# Side-chain swaps in a nanobody designed against an HPt domain-containing protein

The target is an HPt domain-containing protein from Candidatus Roizmanbacteria.

Target sequence: MPVDLNEYKQLYLETASDKLSEMTDLLSAVEQRHDPKAQADFHRLAHSIKSQSLVMGYYQLGLAGKILEALFRAVQKDQIKLDTNIFEIIKKTLNAMNQSLISIQSQQGELNLSHEIQSLEEHTKIRLLDP

Starting nanobody, numbered sequentially along the chain: DVQLVESGGGLVQPGGSLRLSCAYSGSTRSIIEMDWYRQAPGKERELVAGIDLLGSVFADSTNYADSVKGRFTISRDSAKNTVYLQMNSLKPEDTAVYYCNALTVRNYQVSDYWGQGTQVTVSS

A model of the two together, with the target as the first chain:
Amino acid sequence: MPVDLNEYKQLYLETASDKLSEMTDLLSAVEQRHDPKAQADFHRLAHSIKSQSLVMGYYQLGLAGKILEALFRAVQKDQIKLDTNIFEIIKKTLNAMNQSLISIQSQQGELNLSHEIQSLEEHTKIRLLDP
Amino acid sequence: DVQLVESGGGLVQPGGSLRLSCAYSGSTRSIIEMDWYRQAPGKERELVAGIDLLGSVFADSTNYADSVKGRFTISRDSAKNTVYLQMNSLKPEDTAVYYCNALTVRNYQVSDYWGQGTQVTVSS
Repeated sequence: MPVDLNEYKQLYLETASDKLSEMTDLLSAVEQRHDPKAQADFHRLAHSIKSQSLVMGYYQLGLAGKILEALFRAVQKDQIKLDTNIFEIIKKTLNAMNQSLISIQSQQGELNLSHEIQSLEEHTKIRLLDP
Repeated sequence: DVQLVESGGGLVQPGGSLRLSCAYSGSTRSIIEMDWYRQAPGKERELVAGIDLLGSVFADSTNYADSVKGRFTISRDSAKNTVYLQMNSLKPEDTAVYYCNALTVRNYQVSDYWGQGTQVTVSS
């Protein structure tokens, strides 16, 4: 349909940047206080990033959002415990997602996030596909 | 490639029920998520319900938009390659075109696939 993708792109970038900033703050609350509300809010925002990125065609950002969503769903169900190493990987992933938004804003397209996604798979029980 | 075909839409009175089906075919082993979206006239497309197929470590996980929790149920019959959306206690606000979406992954490359949609109309 003849939608001006530049208008949607700017709205996406602003809202995604706000969500990543909030997720960073929520991650600190989870790390420091094991806050269940922060866990749930992080999960909700990860889901939103995934959905909105996929609609825009930013598939690397969408996949990063999906694995973070799955991770925090598992955390909420007490199926995965976050240790210091996993927290650091999540922080690096959020930073890489932010850099990807900056790259999109600069007309350079989204960044490849496969290293960050693979690192999450390797250090958690989350797998994209069945073994 | 994945093909999706929705069915089960129609006209129903408030308080009624419908069951939507999404038959999927093709490269189905690459699917990591199946979702139902809806789009009402003049509104943005919104996620209604999803079923997460990430790795067998966890049972299939479902999620729902707040507006449909307790009324809608997503389920999967893998033997029939079909995802269902059971919609109970329907309200006029549920009127929309409902779309099935499949998210697929190959070597960390993502594709998604959409059906053509099925109309649900809730009216007296």

All structures and outcomes described here are computed predictions rather than experimental measurements.

Step 1. Incorporating D35G/L103I is predicted to reduce affinity. Binder L103, in CDR3, rests against target L54, whereas binder D35 has no stable contact. The variant cannot be placed reliably on the target, and neither swap can be singled out. The starting design stays.

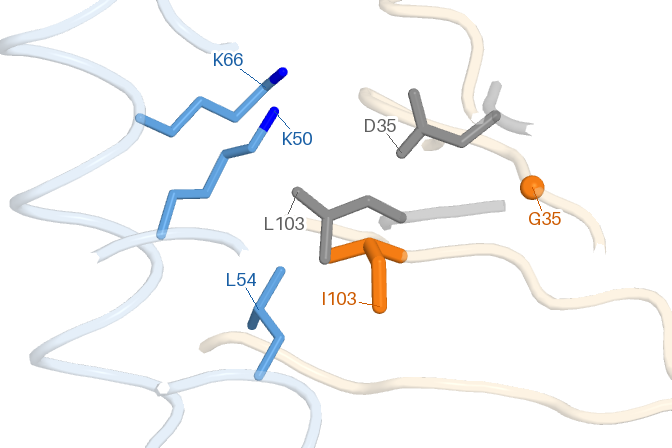
Close-up of D35G/L103I, with old side chains in gray, new ones in orange, and target K50, L54 and K66 in blue. Here and below, any dashes link polar atoms that lie close in one sampled model; the text follows the consensus of the predictions, so the two can differ.

Step 2. With F58P, the modelled interaction benefits, and the swap is kept. In CDR2, phenylalanine lies against target A74, Q79, I80, K125 and I126. Proline retains only Q79, while binder S56 picks up target I126. Since the contact shrinks, the gain may come from proline favoring a suitable loop shape.

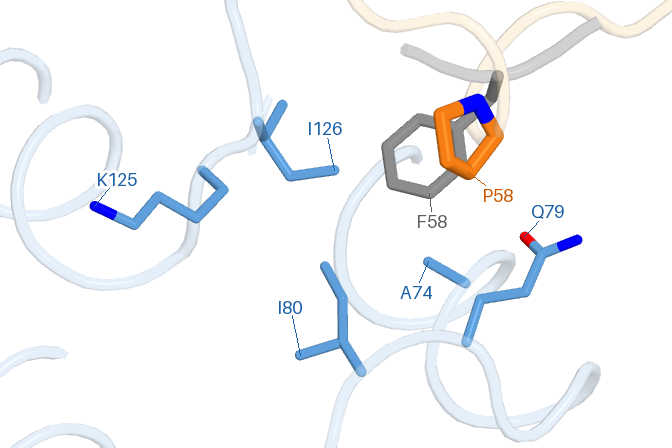
F58P beside target A74, Q79, I80, K125 and I126.

Step 3. Swap in L54P/Y108R and the nanobody is expected to bind far more weakly, so both are dropped. Binder L54 contacts target K66 and L128. Binder Y108 nestles among target S114, I117, Q118, E121 and L128, hydrogen bonding to E121 and, through its backbone, to target Q60. No dependable pose remains, and either swap could be responsible.

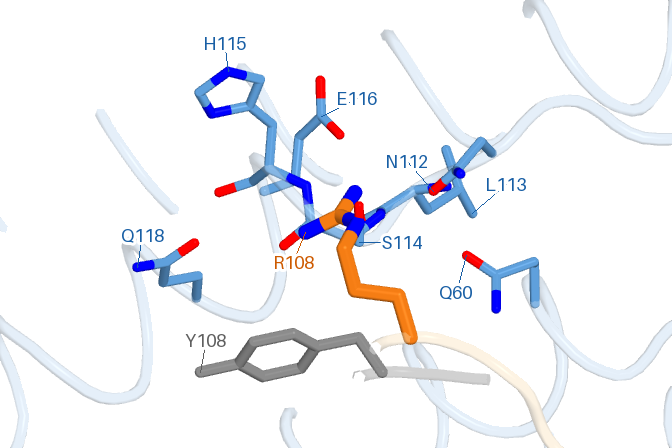
Y108R laid onto the earlier design's pose, near target Q60, S114 and Q118.

Step 4. The predicted affinity of the Y108H variant comes out far behind the best design so far, with no reliable placement. Histidine is aromatic but shorter and more polar, and probably cannot both cover target I117 and L128 and reach E121. Tyrosine stays.

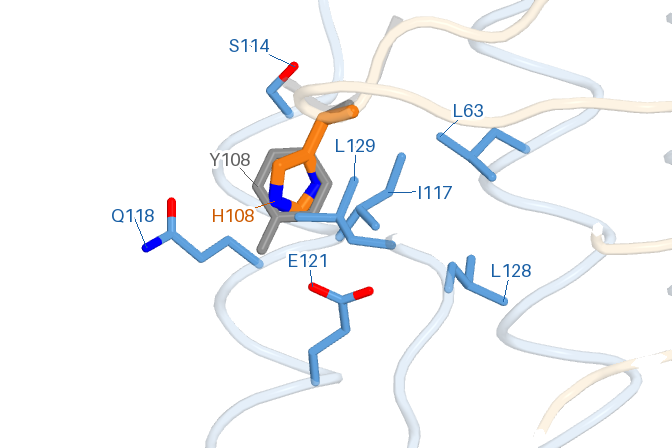
Y108H among target S114, I117, Q118, E121 and L128.

Step 5. For Y108K, computed affinity is sharply down, and the swap is discarded. Lysine could in principle pair with target E121, yet no convincing complex forms. A flexible, charged chain seems a poor substitute for the ring's broad surface.

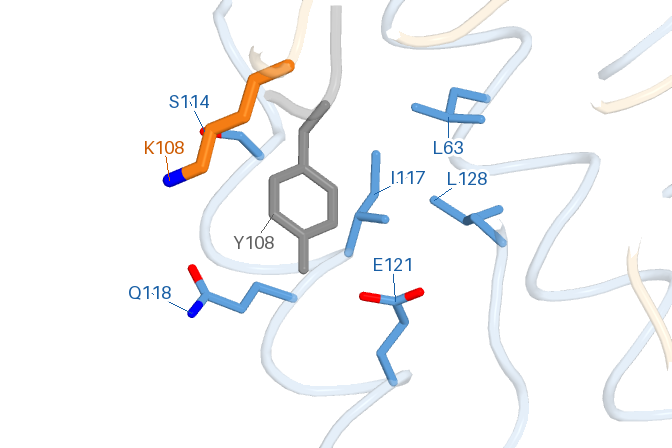
Y108K overlaid on the earlier design's pose, with target I117, E121 and L128.

Step 6. Incorporating V110P is predicted to leave affinity about the same. Proline touches target Y59 and L63 as valine does, suggesting that this patch accepts either compact, nonpolar residue. A new hydrogen bond from binder Q109 to target Q60 brings no clear advantage, and valine stays.

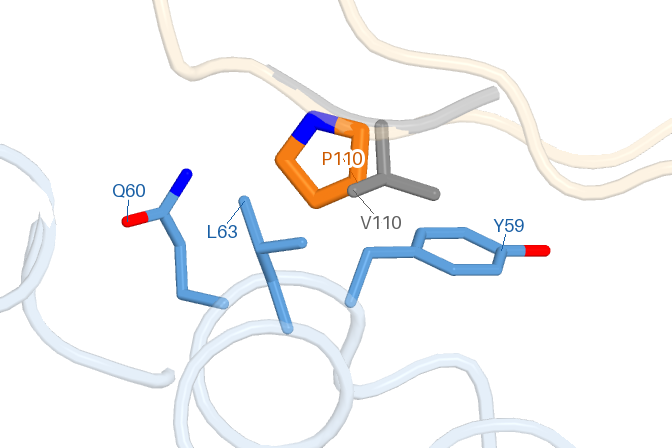
V110P beside target Y59, Q60 and L63.

Step 7. With E33D/V110A, the modelled interaction suffers greatly, and the pair is dropped. Aspartate keeps the salt bridges to target K50 and K66 but sits near the like charge of target E69. Alanine touches target Y59 without L63. Binder G55 also loses its backbone hydrogen bond to target R127, and binder Y108 its contact with target L128. This step alone cannot separate the swaps.

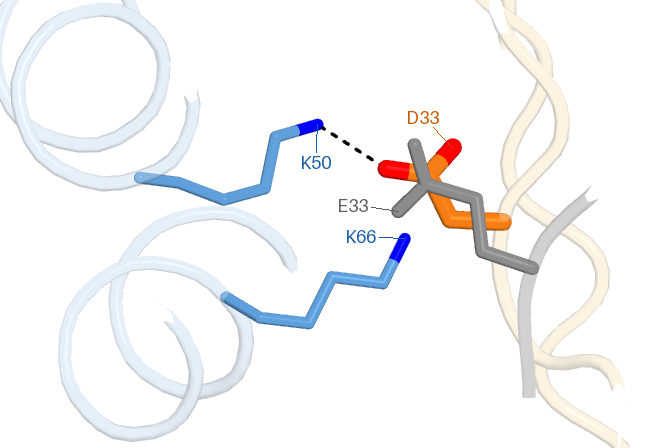
E33D with target K50 and K66.

Step 8. Swap in I32P/L53F and predicted binding ends up far weaker, so neither is kept. At binder position 32, proline holds target K66 but loses L128, and F53 lacks even leucine's faint contact with L128. The links from binder G55 to target R127 and binder Y108 to target L128 also disappear. Loosening this C-terminal loop plausibly outweighs new contacts with target Y8, K50 and V55.

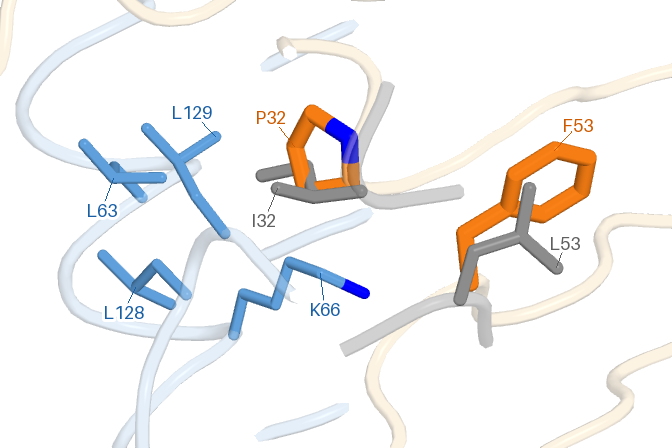
I32P/L53F near target L63, K66, L128 and L129.

Step 9. Set against the best design so far, Y108S comes out far behind in computed affinity and has no trustworthy pose. Serine keeps a hydroxyl but lacks the ring that carries it toward target E121. Tyrosine stays, and its bulk and reach both appear to matter.

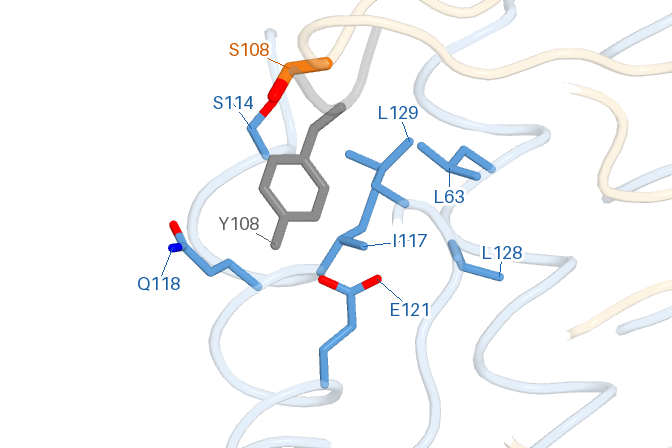
Y108S among target S114, I117, Q118, E121 and L128.

Step 10. For I32Y/S56K, predicted affinity falls steeply, and both are discarded. Binder I32 lies against target K66 and L128, while binder S56 contacts target I126 and pairs backbones with R127. Larger residues may crowd these sites, but the variant's placement is too uncertain to tell.

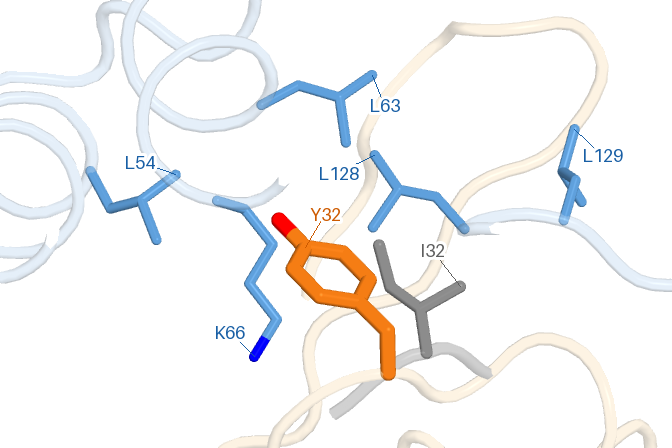
I32Y near target L63, K66, L128 and L129.

Step 11. Incorporating V110A alone is predicted to boost affinity, and it joins F58P. Alanine here touches both target Y59 and L63. Binder Y108 gains a backbone hydrogen bond to target S114, binder Q109 bonds to target N112, and binder E44 meets target Y8. The smaller side chain may let CDR3 settle closer. This also implicates E33D in the loss at step 7.

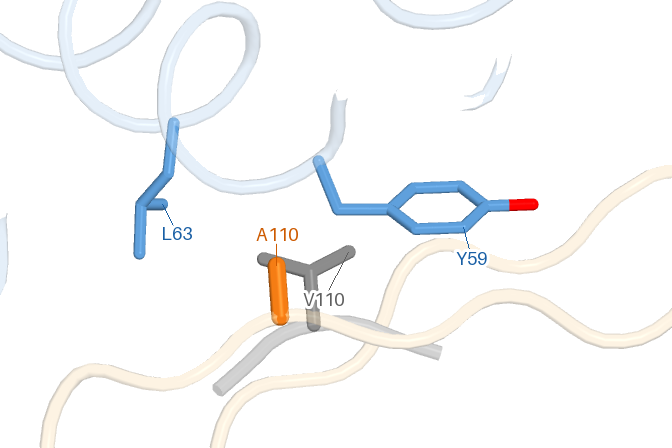
V110A against target Y59 and L63.

Step 12. With E33S/L103F, the computed interaction suffers badly, leaving no reliable pose, and neither is retained. Serine cannot form the salt bridges to target K50 and K66, and phenylalanine may be too bulky beside target L54. Their shares of the loss are unresolved.

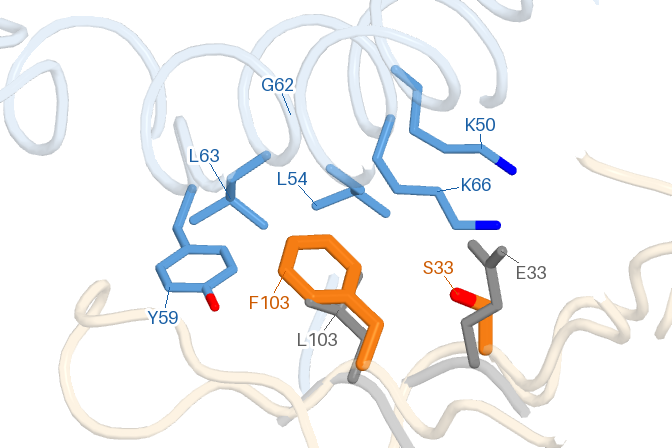
E33S/L103F with target K50, L54, Y59 and K66.

Step 13. Swap in G55P/D112V and the nanobody is expected to bind more strongly, so both carry forward. Proline trades glycine's backbone hydrogen bonds with target R127 and L128 for packing along R127 through D130. Valine stays against target Y59 without aspartate's hydrogen bond. Binder L47 gains target S51, while binder S56 and Q109 lose their links to target R127 and N112, respectively. Broader packing may outweigh the lost bonds, though neither swap is isolated.

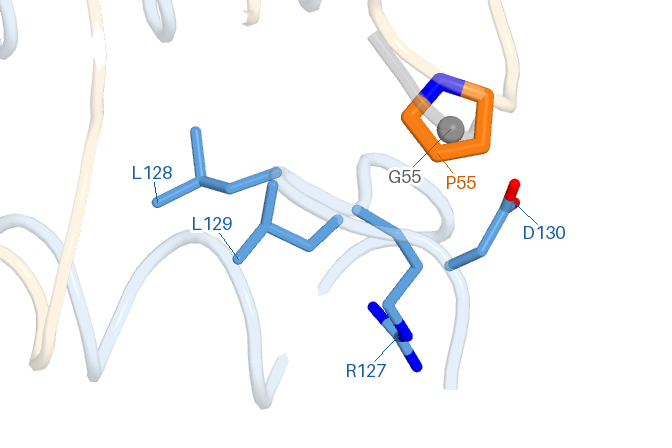
G55P along target R127, L128, L129 and D130.

Step 14. The modelled affinity of S30A/E33R comes out far behind, with no credible placement, and the pair is dropped. Binder S30 only grazes target L129. The likelier cause is arginine, which puts a positive charge where glutamate pairs with target K50 and K66.

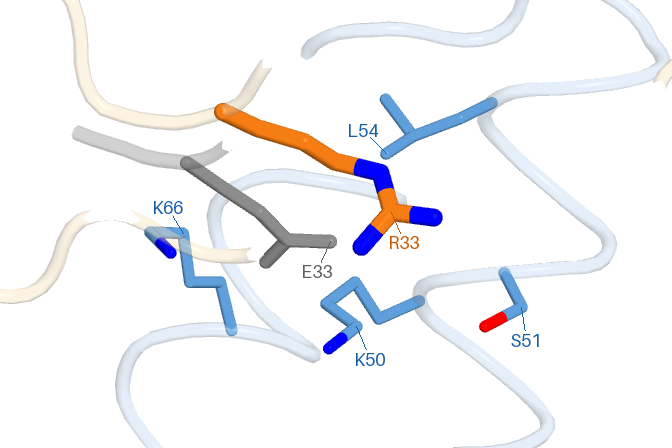
E33R near target K50, S51, L54 and K66.

Step 15. For S30G, predicted affinity is essentially flat. Glycine brushes target L129 as lightly as serine does, suggesting that this side chain contributes little. Serine stays.

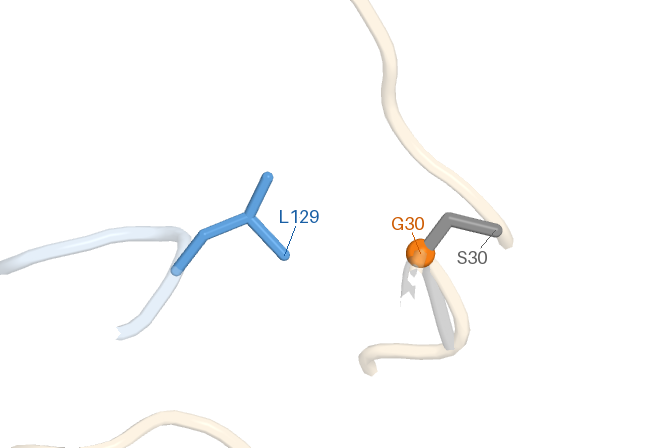
S30G beside target L129.

Step 16. Incorporating S111I/V112A is predicted to raise affinity, and both are kept. Binder position 111 skims target Y59 before and after, whereas A112 rests on Y59 and adds a backbone hydrogen bond to it. Binder Y37 gains target S51, although binder D52, L103 and Y108 lose links to target R73, K66 and Q60, respectively. Alanine may allow a closer backbone approach, but the gain belongs to the pair.

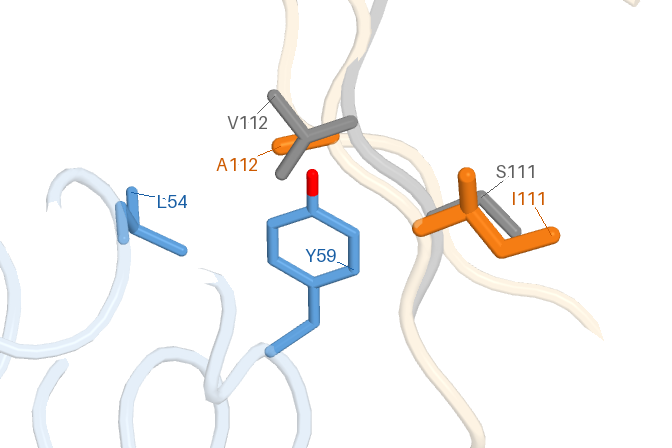
S111I/V112A with target L54 and Y59.

Step 17. With S56G/I111T, the modelled interaction is largely unaffected, and neither is adopted. Threonine, like isoleucine, scarcely reaches target Y59. In the best design so far, binder S56 touches target I126 and again bonds to the R127 backbone. Glycine loses both, so the contacts do not explain the even result.

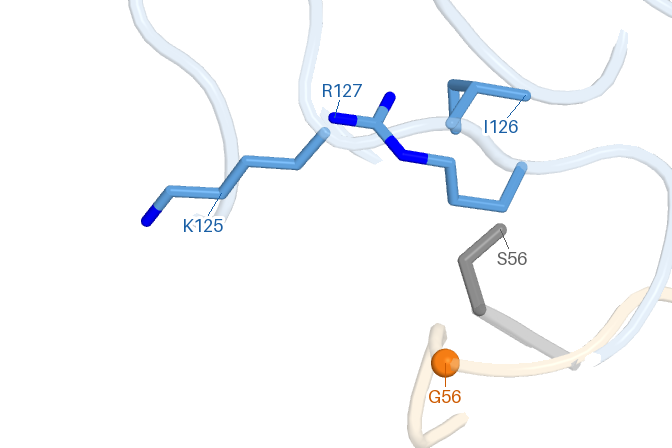
S56G beside target K125, I126 and R127.

Step 18. Swap in P55V/A112D and predicted binding ends up far weaker, so both are discarded. Valine reaches only D130 of the target loop that proline covers. Aspartate still touches and hydrogen bonds to target Y59, but alanine's backbone bond is gone. Binder I32, Y37 and R45 lose links to target K66, S51 and V55, respectively, while contacts appear at target R73, Q79 and R127. Reduced loop coverage is a plausible cause, though either swap may contribute.

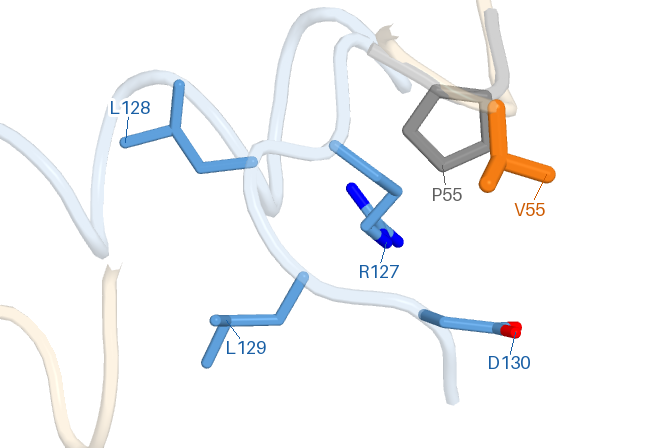
P55V along target R127, L128, L129 and D130.

The best design overall comes from step 16, carries G55P/F58P/V110A/S111I/D112A, and is predicted to bind far better than the start, with a confidently modelled interface.

Final sequence: DVQLVESGGGLVQPGGSLRLSCAYSGSTRSIIEMDWYRQAPGKERELVAGIDLLPSVPADSTNYADSVKGRFTISRDSAKNTVYLQMNSLKPEDTAVYYCNALTVRNYQAIAYWGQGTQVTVSS

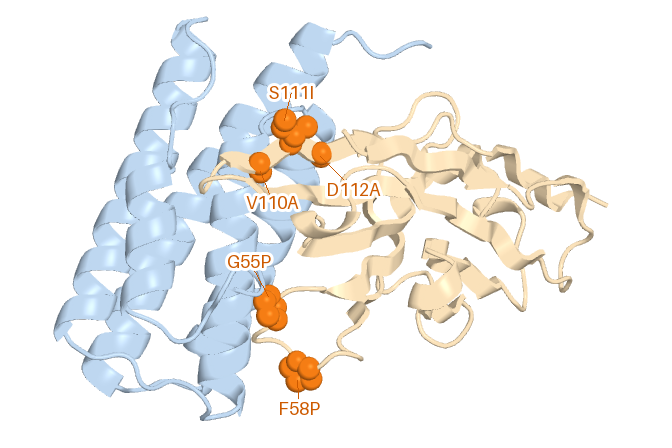
The whole final complex, with the target pale blue, the binder pale orange, and side chains that differ from the start as orange spheres.

The predictions favor tyrosine at binder position 108, lying against the target helix from S114 to E121, and glutamate at 33, bridging target K50 and K66, with binder D52 also pairing with K66. Nonpolar binder residues L54, P55 and V105 cover the target's C-terminal loop, while binder I32 and L103 meet target K66 and L54, respectively. Proline suits binder position 58, and small alanines at 110 and 112 suit the surface around target Y59. Binder framework residues Y37, R45, L47 and W114 extend the interface over target S51 and V55.

The predictions disfavor histidine, lysine or serine at binder position 108. Shortening, neutralizing or reversing the charge of binder E33 also looks unfavorable, as does proline or tyrosine at 32, although that evidence comes from paired swaps. Binder positions 30, 56 and 111 appear more forgiving, at least toward small residues.